# Substitutions in a minibinder against a Photobacterium KTSC domain

The starting design is an 80-residue minibinder that rests its first and third helices against a KTSC domain-containing protein from Photobacterium. All structures and binding effects here come from computation, not from experiment.

Target sequence: MIDWVIVSSDLIKKIGHDVTNDCLYIDFSQRDEYEVYANVSLYAFYHFSLATSIDEYYQQVIRSSYSLKH

Starting binder: SDIEQLIELVRLKGKVIRERGITNPKIKDAFRSILELAEEAEEAEEEDEDEYEEDKDSVLHYIAEFVILYNQELAEEEEQ

This is the structural model for those sequences.
């Protein structure tokens, strides 16, 4: 089960977390496909969701700190 | 300390709530509950590990609610 949060962001519409698998889902405003990142804890998810800039946190932290899953 | 970092981040968002004039009582109630439970968990940490774990779970419950409502308010403001 994925818990979704609608966010204020130019790039991202909503972010989601799957507690069972510790996966982060990112749904983009202009793209049809989700990105899925592995090994993202619930704590990291909430930290991301409360970032001052969702776009900057995604580009500077998420993309560099976690592995994109396929 | 991951939970402590989240609590501090929530505390900082209290300033944003005031500056933006957010009056939603559910957000304010969740915010207050997080801070009150965090104080209780800090007191329990050294003396009762089972109580600490229960307090931590309660804090996370309210953080989940706060995150949804807070971000919803920000997203609605951006659209206007």
């Amino acid at each position: 089960m994925i818990d979704w949060v609608i966010v204020s962001s130019d790039l991202i519409k909503k972010i989601g977390h799957d507690v069972t698998n510790d996966c982060l889902y990112i749904d983009f405003s202009q793209r049809d496909e989700y990105e899925v990142y592995a090994n993202v804890s619930l704590y990291a998810f909430y930290h991301f969701s409360l970032a001052t800039s969702i776009d900057e946190y995604y580009q500077q932290v998420i993309r560099s700190s976690y592995s994109l899953k396929h | 300390s991951d939970i402590e970092q989240l609590i501090e981040l929530v505390r900082l968002k209290g300033k944003v709530i005031r500056e933006r004039g957010i009056t939603n009582p559910k957000i304010k109630d969740a915010f207050r509950s997080i801070l009150e439970l965090a104080e209780e968990a800090e007191e329990a940490e050294e003396e009762d590990e089972d109580e600490y774990e229960e307090d931590k779970d309660s804090v996370l419950h309210y953080i989940a609610e706060f995150v949804i409502l807070y971000n919803q308010e920000l997203a609605e403001e951006e659209e206007q």

At the centre of the site is a helical stretch of the target bearing Tyr43, Tyr46, His47 and Leu50. The binder approaches it with Asp2, in the opening loop, and with Ile3, Leu6, Leu9 and Lys13 of helix 1. Helix 3 adds Leu60, Ile63, Ala64, Phe66 and Val67, then continues past the target's Val5 and Ser8 with Asn71, Ala75 and Glu78.

Each mutant is built on the current lead, the best design so far, and compared with it.

## V67L

Q: What happens when the binder's Val67, in helix 3, becomes leucine?

A: Predicted binding is far weaker. Val67 nestles among the target's Val5, Tyr46 and Leu50, whereas the mutant yields no reliable bound structure. Leucine is just as hydrophobic, but it is longer and branches farther from the backbone, so the likely problem is a lack of room. The starting design remains the lead.

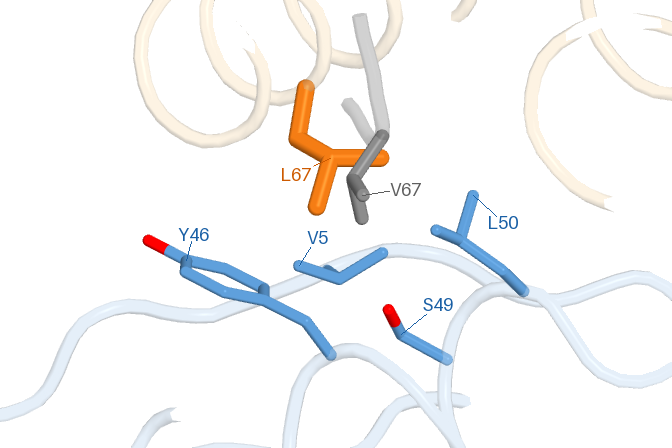
V67L is shown beside the target's Val5, Tyr46, Ser49 and Leu50, with the old side chain gray, the new one orange and target residues blue. Only one of the repeated predictions is pictured each time, with dashes for its possible hydrogen bonds; the text counts only contacts that most of the models share.

## E78K

Q: How does reversing the charge near the end of helix 3, with E78K, affect the design?

A: It is predicted to improve binding. Glu78 hydrogen-bonds to the target's Ser8, while Lys78 forms a salt bridge with the target's Asp10. A positive side chain plausibly suits this acidic loop better than a negative one. Elsewhere, the binder's Lys13 gains a hydrogen bond to the target's Thr52, and its Leu6 loses contact with Tyr43. E78K joins the lead.

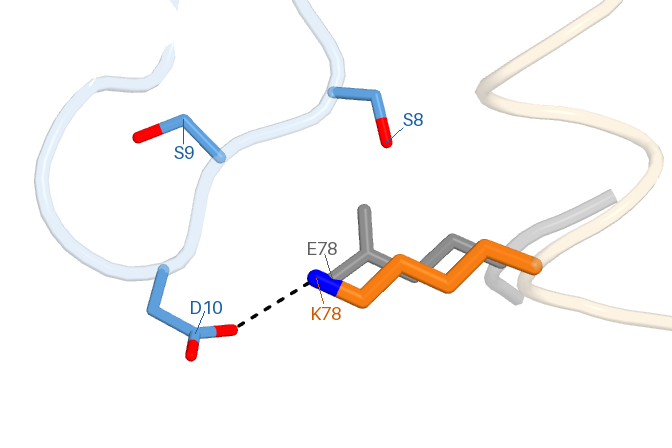
E78K is shown with the target's Ser8, Ser9 and Asp10.

## L60M

Q: What does methionine do in place of Leu60, in helix 3?

A: Predicted binding is essentially unchanged. Leu60 lies against the target's Tyr43, and the longer, more flexible methionine also reaches Leu42 and Tyr46. Either hydrophobic side chain seems to serve, and touching more residues brings no evident benefit. The lead keeps leucine.

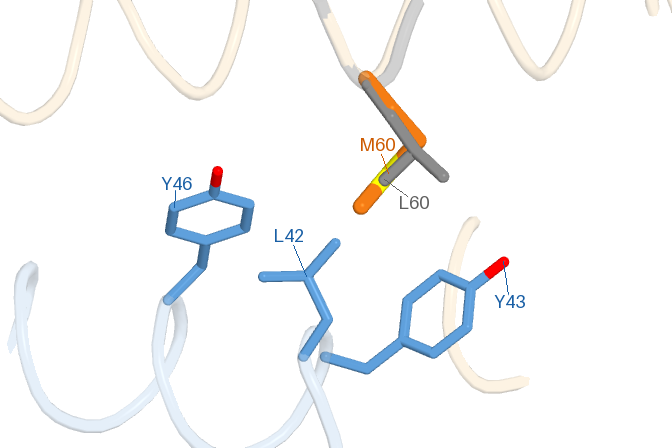
L60M is shown with the target's Leu42, Tyr43 and Tyr46.

## L74I

Q: Does it matter whether position 74, late in helix 3, is leucine or isoleucine?

A: L74I is level with the current lead by the score. Both isomers only graze the target's Ser8, so their different branching probably has little to act on. The binder's Leu6 regains its contact with the target's Tyr43, with no net gain. Leu74 stays.

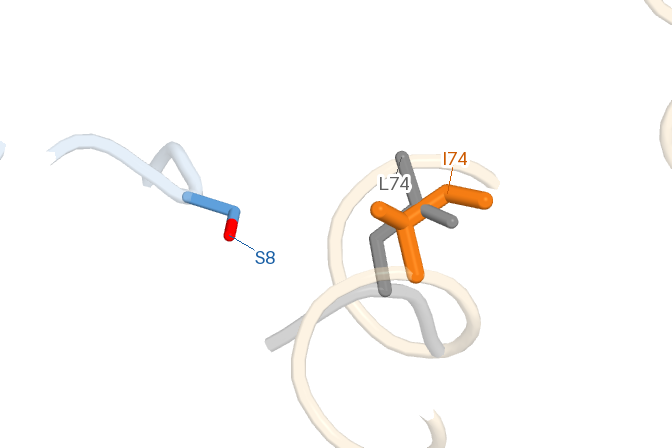
L74I is shown with the target's Ser8.

## A75T

Q: How does the binder fare with threonine at the neighbouring Ala75?

A: The substitution is predicted to be harmless, but no help. In the current lead, Ala75 only brushes the target's Ser8. Threonine extends toward Ile6 and Val7 as well, yet all these contacts are faint. It is not carried forward.

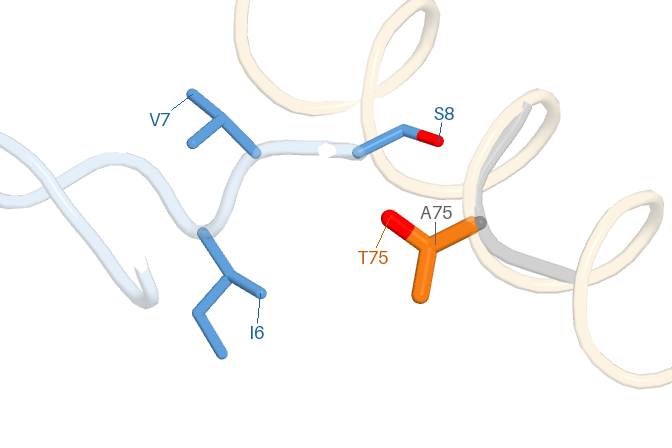
A75T is shown with the target's Ile6, Val7 and Ser8.

## K78L

Q: What if the binder's new Lys78 is exchanged for leucine?

A: This mutant comes out behind in the prediction. The salt bridge to the target's Asp10 disappears, and leucine makes only glancing contact with Ser8. With lysine ahead of both glutamate and leucine, the inference is that positive charge itself helps here. The lead retains Lys78.

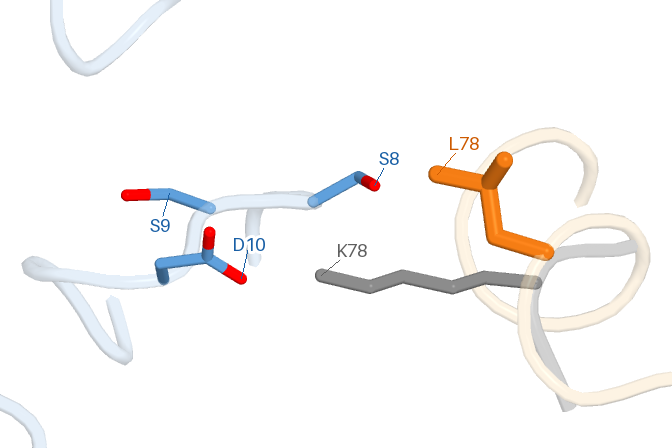
K78L is shown with the target's Ser8, Ser9 and Asp10.

## D2I

Q: What follows from placing isoleucine at Asp2, in the binder's opening loop?

A: The mutant is far inferior by the score. Asp2 rests against the target's Tyr43, but with isoleucine the binder can no longer be placed with confidence. A hydrophobic residue might seem a natural partner for tyrosine, and the contacts do not explain the drop. One possibility is that a polar, acidic residue helps organize the start of helix 1, where negative charge is generally favorable. Asp2 stays.

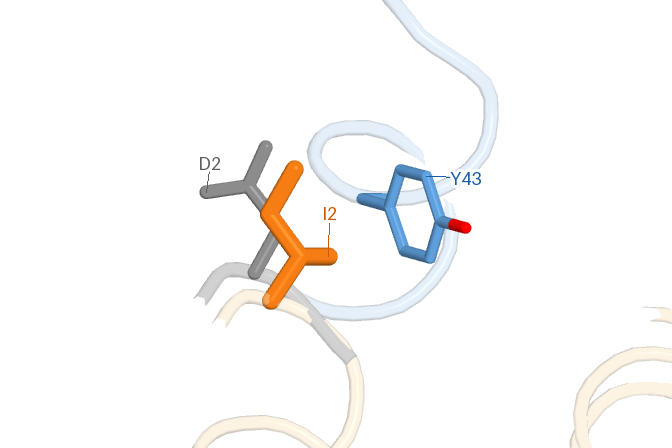
D2I, laid onto the current lead's pose, is shown with the target's Tyr43.

## V10E

Q: How does the design respond when Val10, in helix 1, becomes glutamate?

A: V10E is predicted to impair binding severely. Valine touches the target's Leu50 only lightly, yet the mutant has no dependable binding pose. The loss of so faint a contact is an unlikely explanation. More plausibly, glutamate brings a charge into hydrophobic surroundings, disturbing the interface or the binder's own packing. The lead keeps Val10.

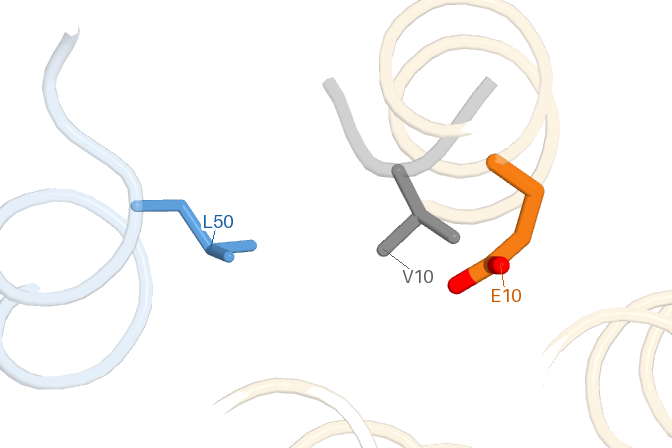
V10E, laid onto the current lead's pose, is shown with the target's Leu50.

## Q5P

Q: What is the effect of proline at Gln5, early in helix 1?

A: Predicted binding is stronger. Glutamine and proline both just skim the target's His47, so contacts do not account for the gain. Proline usually disrupts the middle of a helix but can fit its first turn, and here it may stiffen the backbone near the interface. Q5P is carried forward alongside E78K.

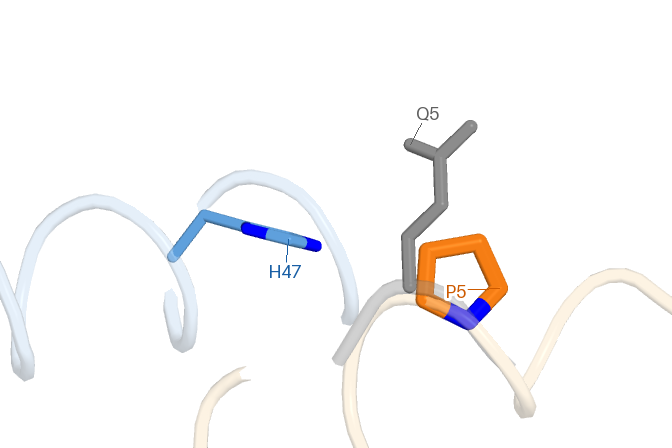
Q5P is shown with the target's His47.

## A75I

Q: What does isoleucine do at the binder's Ala75?

A: It comes out ahead in the prediction. Where alanine hardly reaches the target's Ser8, isoleucine packs against Ile6, Val7 and Ser8. Threonine approached the same residues only lightly and made no difference, which suggests that this strand and loop reward a larger, more hydrophobic side chain. The current lead now carries Q5P, A75I and E78K.

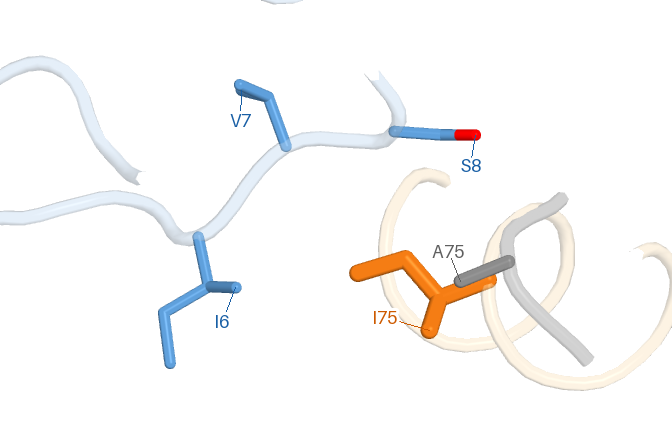
A75I is shown with the target's Ile6, Val7 and Ser8.

## L9T

Q: What comes of changing Leu9, in helix 1, to the smaller, polar threonine?

A: The prediction hardly moves. Leu9 leans on the target's His47 and Leu50. Threonine keeps the Leu50 contact and hydrogen-bonds to His47 instead. Histidine can partner both polar and nonpolar groups, so this may be an even trade. Leu9 remains in the lead.

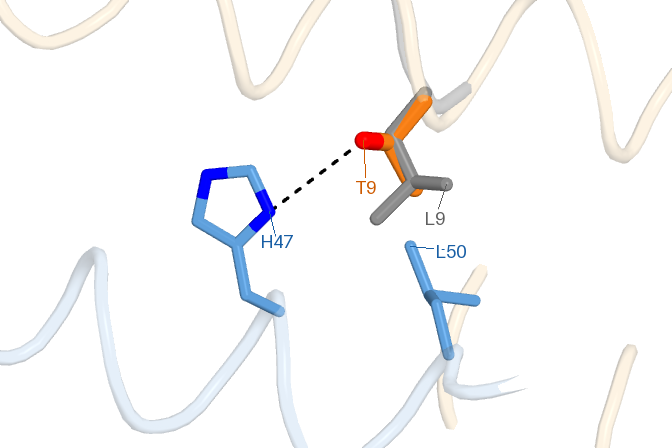
L9T is shown with the target's His47 and Leu50.

## A64G

Q: What happens when Ala64, in helix 3, loses its methyl group to become glycine?

A: The two designs are about equal by the score. Alanine sits against the target's Tyr46, which glycine scarcely touches. Meanwhile, the binder's Leu60 gains contact with the target's Leu42 and a hydrogen bond from its own backbone to Tyr46. These may offset the lost packing. The lead keeps alanine.

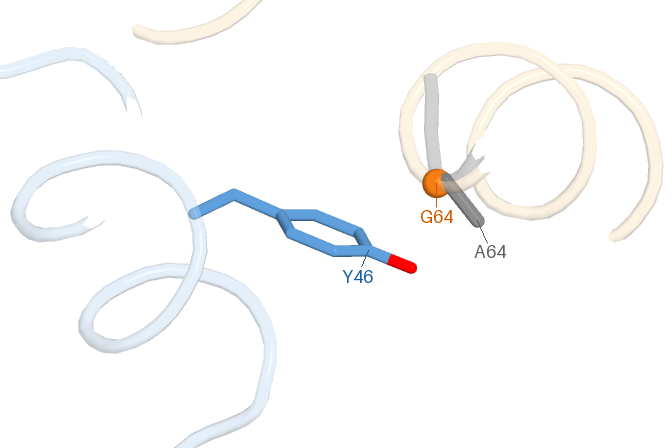
A64G is shown with the target's Tyr46.

## K56E

Q: How does a charge reversal at Lys56, in helix 3, turn out?

A: It is predicted to be harmful. Lys56 is only in marginal contact with the target's Tyr43, while glutamate forms a hydrogen bond to it, so the contacts alone would suggest a gain. Perhaps another negative charge is costly in this already acidic part of the binder. Whatever the cause, an added hydrogen bond need not mean a better design. Lys56 stays.

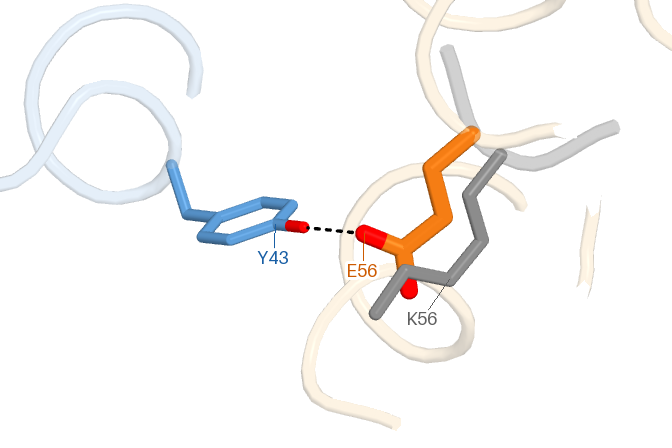
K56E is shown with the target's Tyr43.

## I3L

Q: Does swapping Ile3 for leucine, at the start of helix 1, make a difference?

A: Predicted binding stays about the same. Both side chains press on the target's Tyr43. Hydrophobic contact with the ring appears to matter more here than the exact branching, and the lead continues with Ile3.

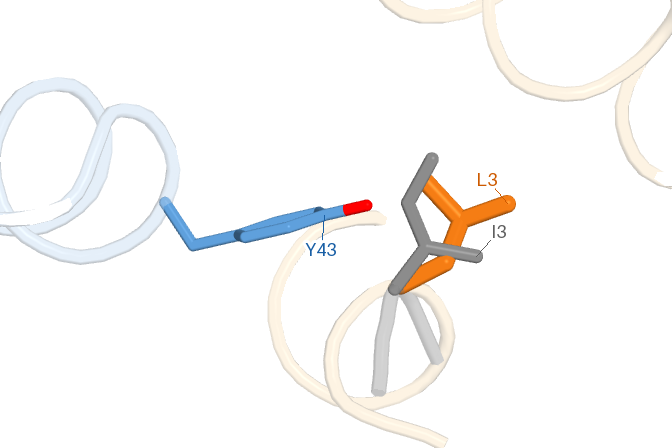
I3L is shown with the target's Tyr43.

## E19R

Q: What does arginine bring in place of Glu19, toward the far end of helix 1?

A: The substitution is neutral in the prediction. Neither residue makes lasting contact with the target, which probably explains why this charge reversal has so little effect. It is not adopted.

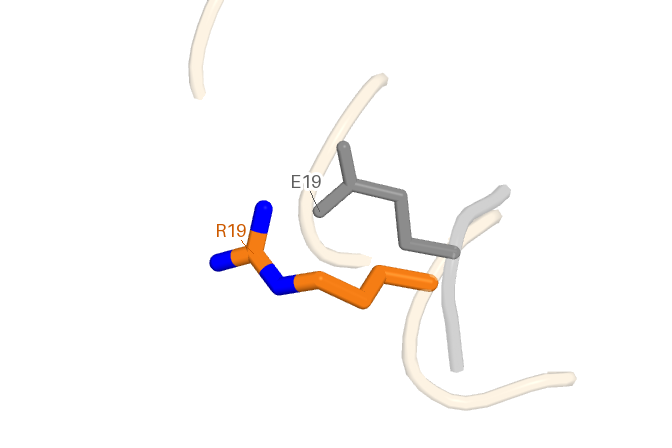
E19R is shown with no target residue close enough to be drawn.

## D2E

Q: How does glutamate compare with aspartate at the binder's position 2?

A: D2E comes out even in the prediction. Glutamate keeps the contact with the target's Tyr43, although the binder's Leu6 loses its packing on His47. Since both acids serve and isoleucine fares far worse, polarity or negative charge seems more important than length. The lead keeps Asp2.

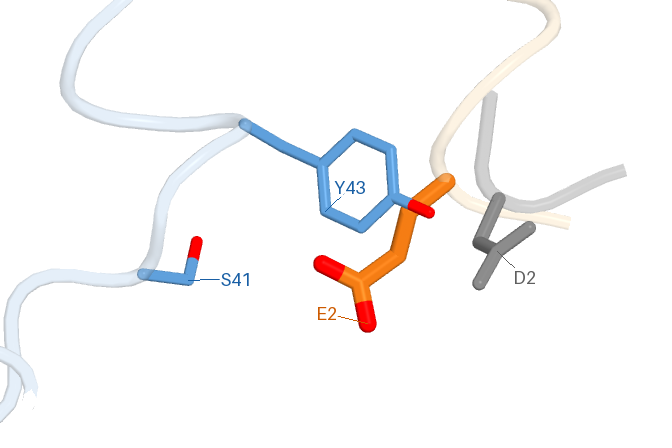
D2E is shown with the target's Ser41 and Tyr43.

## The final design

The best design overall carries Q5P, A75I and E78K. It is far superior to the starting design by the score, and its interface is predicted with confidence.

Final binder: SDIEPLIELVRLKGKVIRERGITNPKIKDAFRSILELAEEAEEAEEEDEDEYEEDKDSVLHYIAEFVILYNQELIEEKEQ

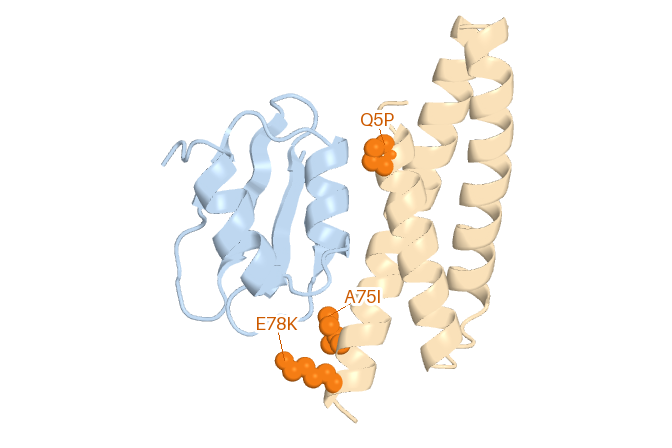
The whole final complex is shown with the target pale blue, the binder pale orange and the side chains that differ from the start as orange spheres.

## What this target wants from a binder

The predictions favor hydrophobic cover over the target's Tyr43, Tyr46, His47 and Leu50, supplied by the binder's Ile3, Leu6, Leu9, Leu60, Ile63, Ala64, Phe66, Val67 and Tyr70. Position 67 appears to need a compact side chain such as valine, while positions 3, 9, 60 and 64 each tolerate an alternative. The binder's Lys13 and Asn71, neither of them varied, add hydrogen bonds to the target's backbone at Leu50 and Ser49, respectively, and Lys13 also bonds to Thr52.

Toward the end of helix 3, the predictions favor a sizeable hydrophobic residue at 75, against the target's Ile6, Val7 and Ser8, and a positive one at 78, facing Asp10. At the binder's other end, they favor an acid at 2 and proline at 5. They argue against leucine at 67, isoleucine at 2, glutamate at 10 or 56, and giving up the positive charge at 78.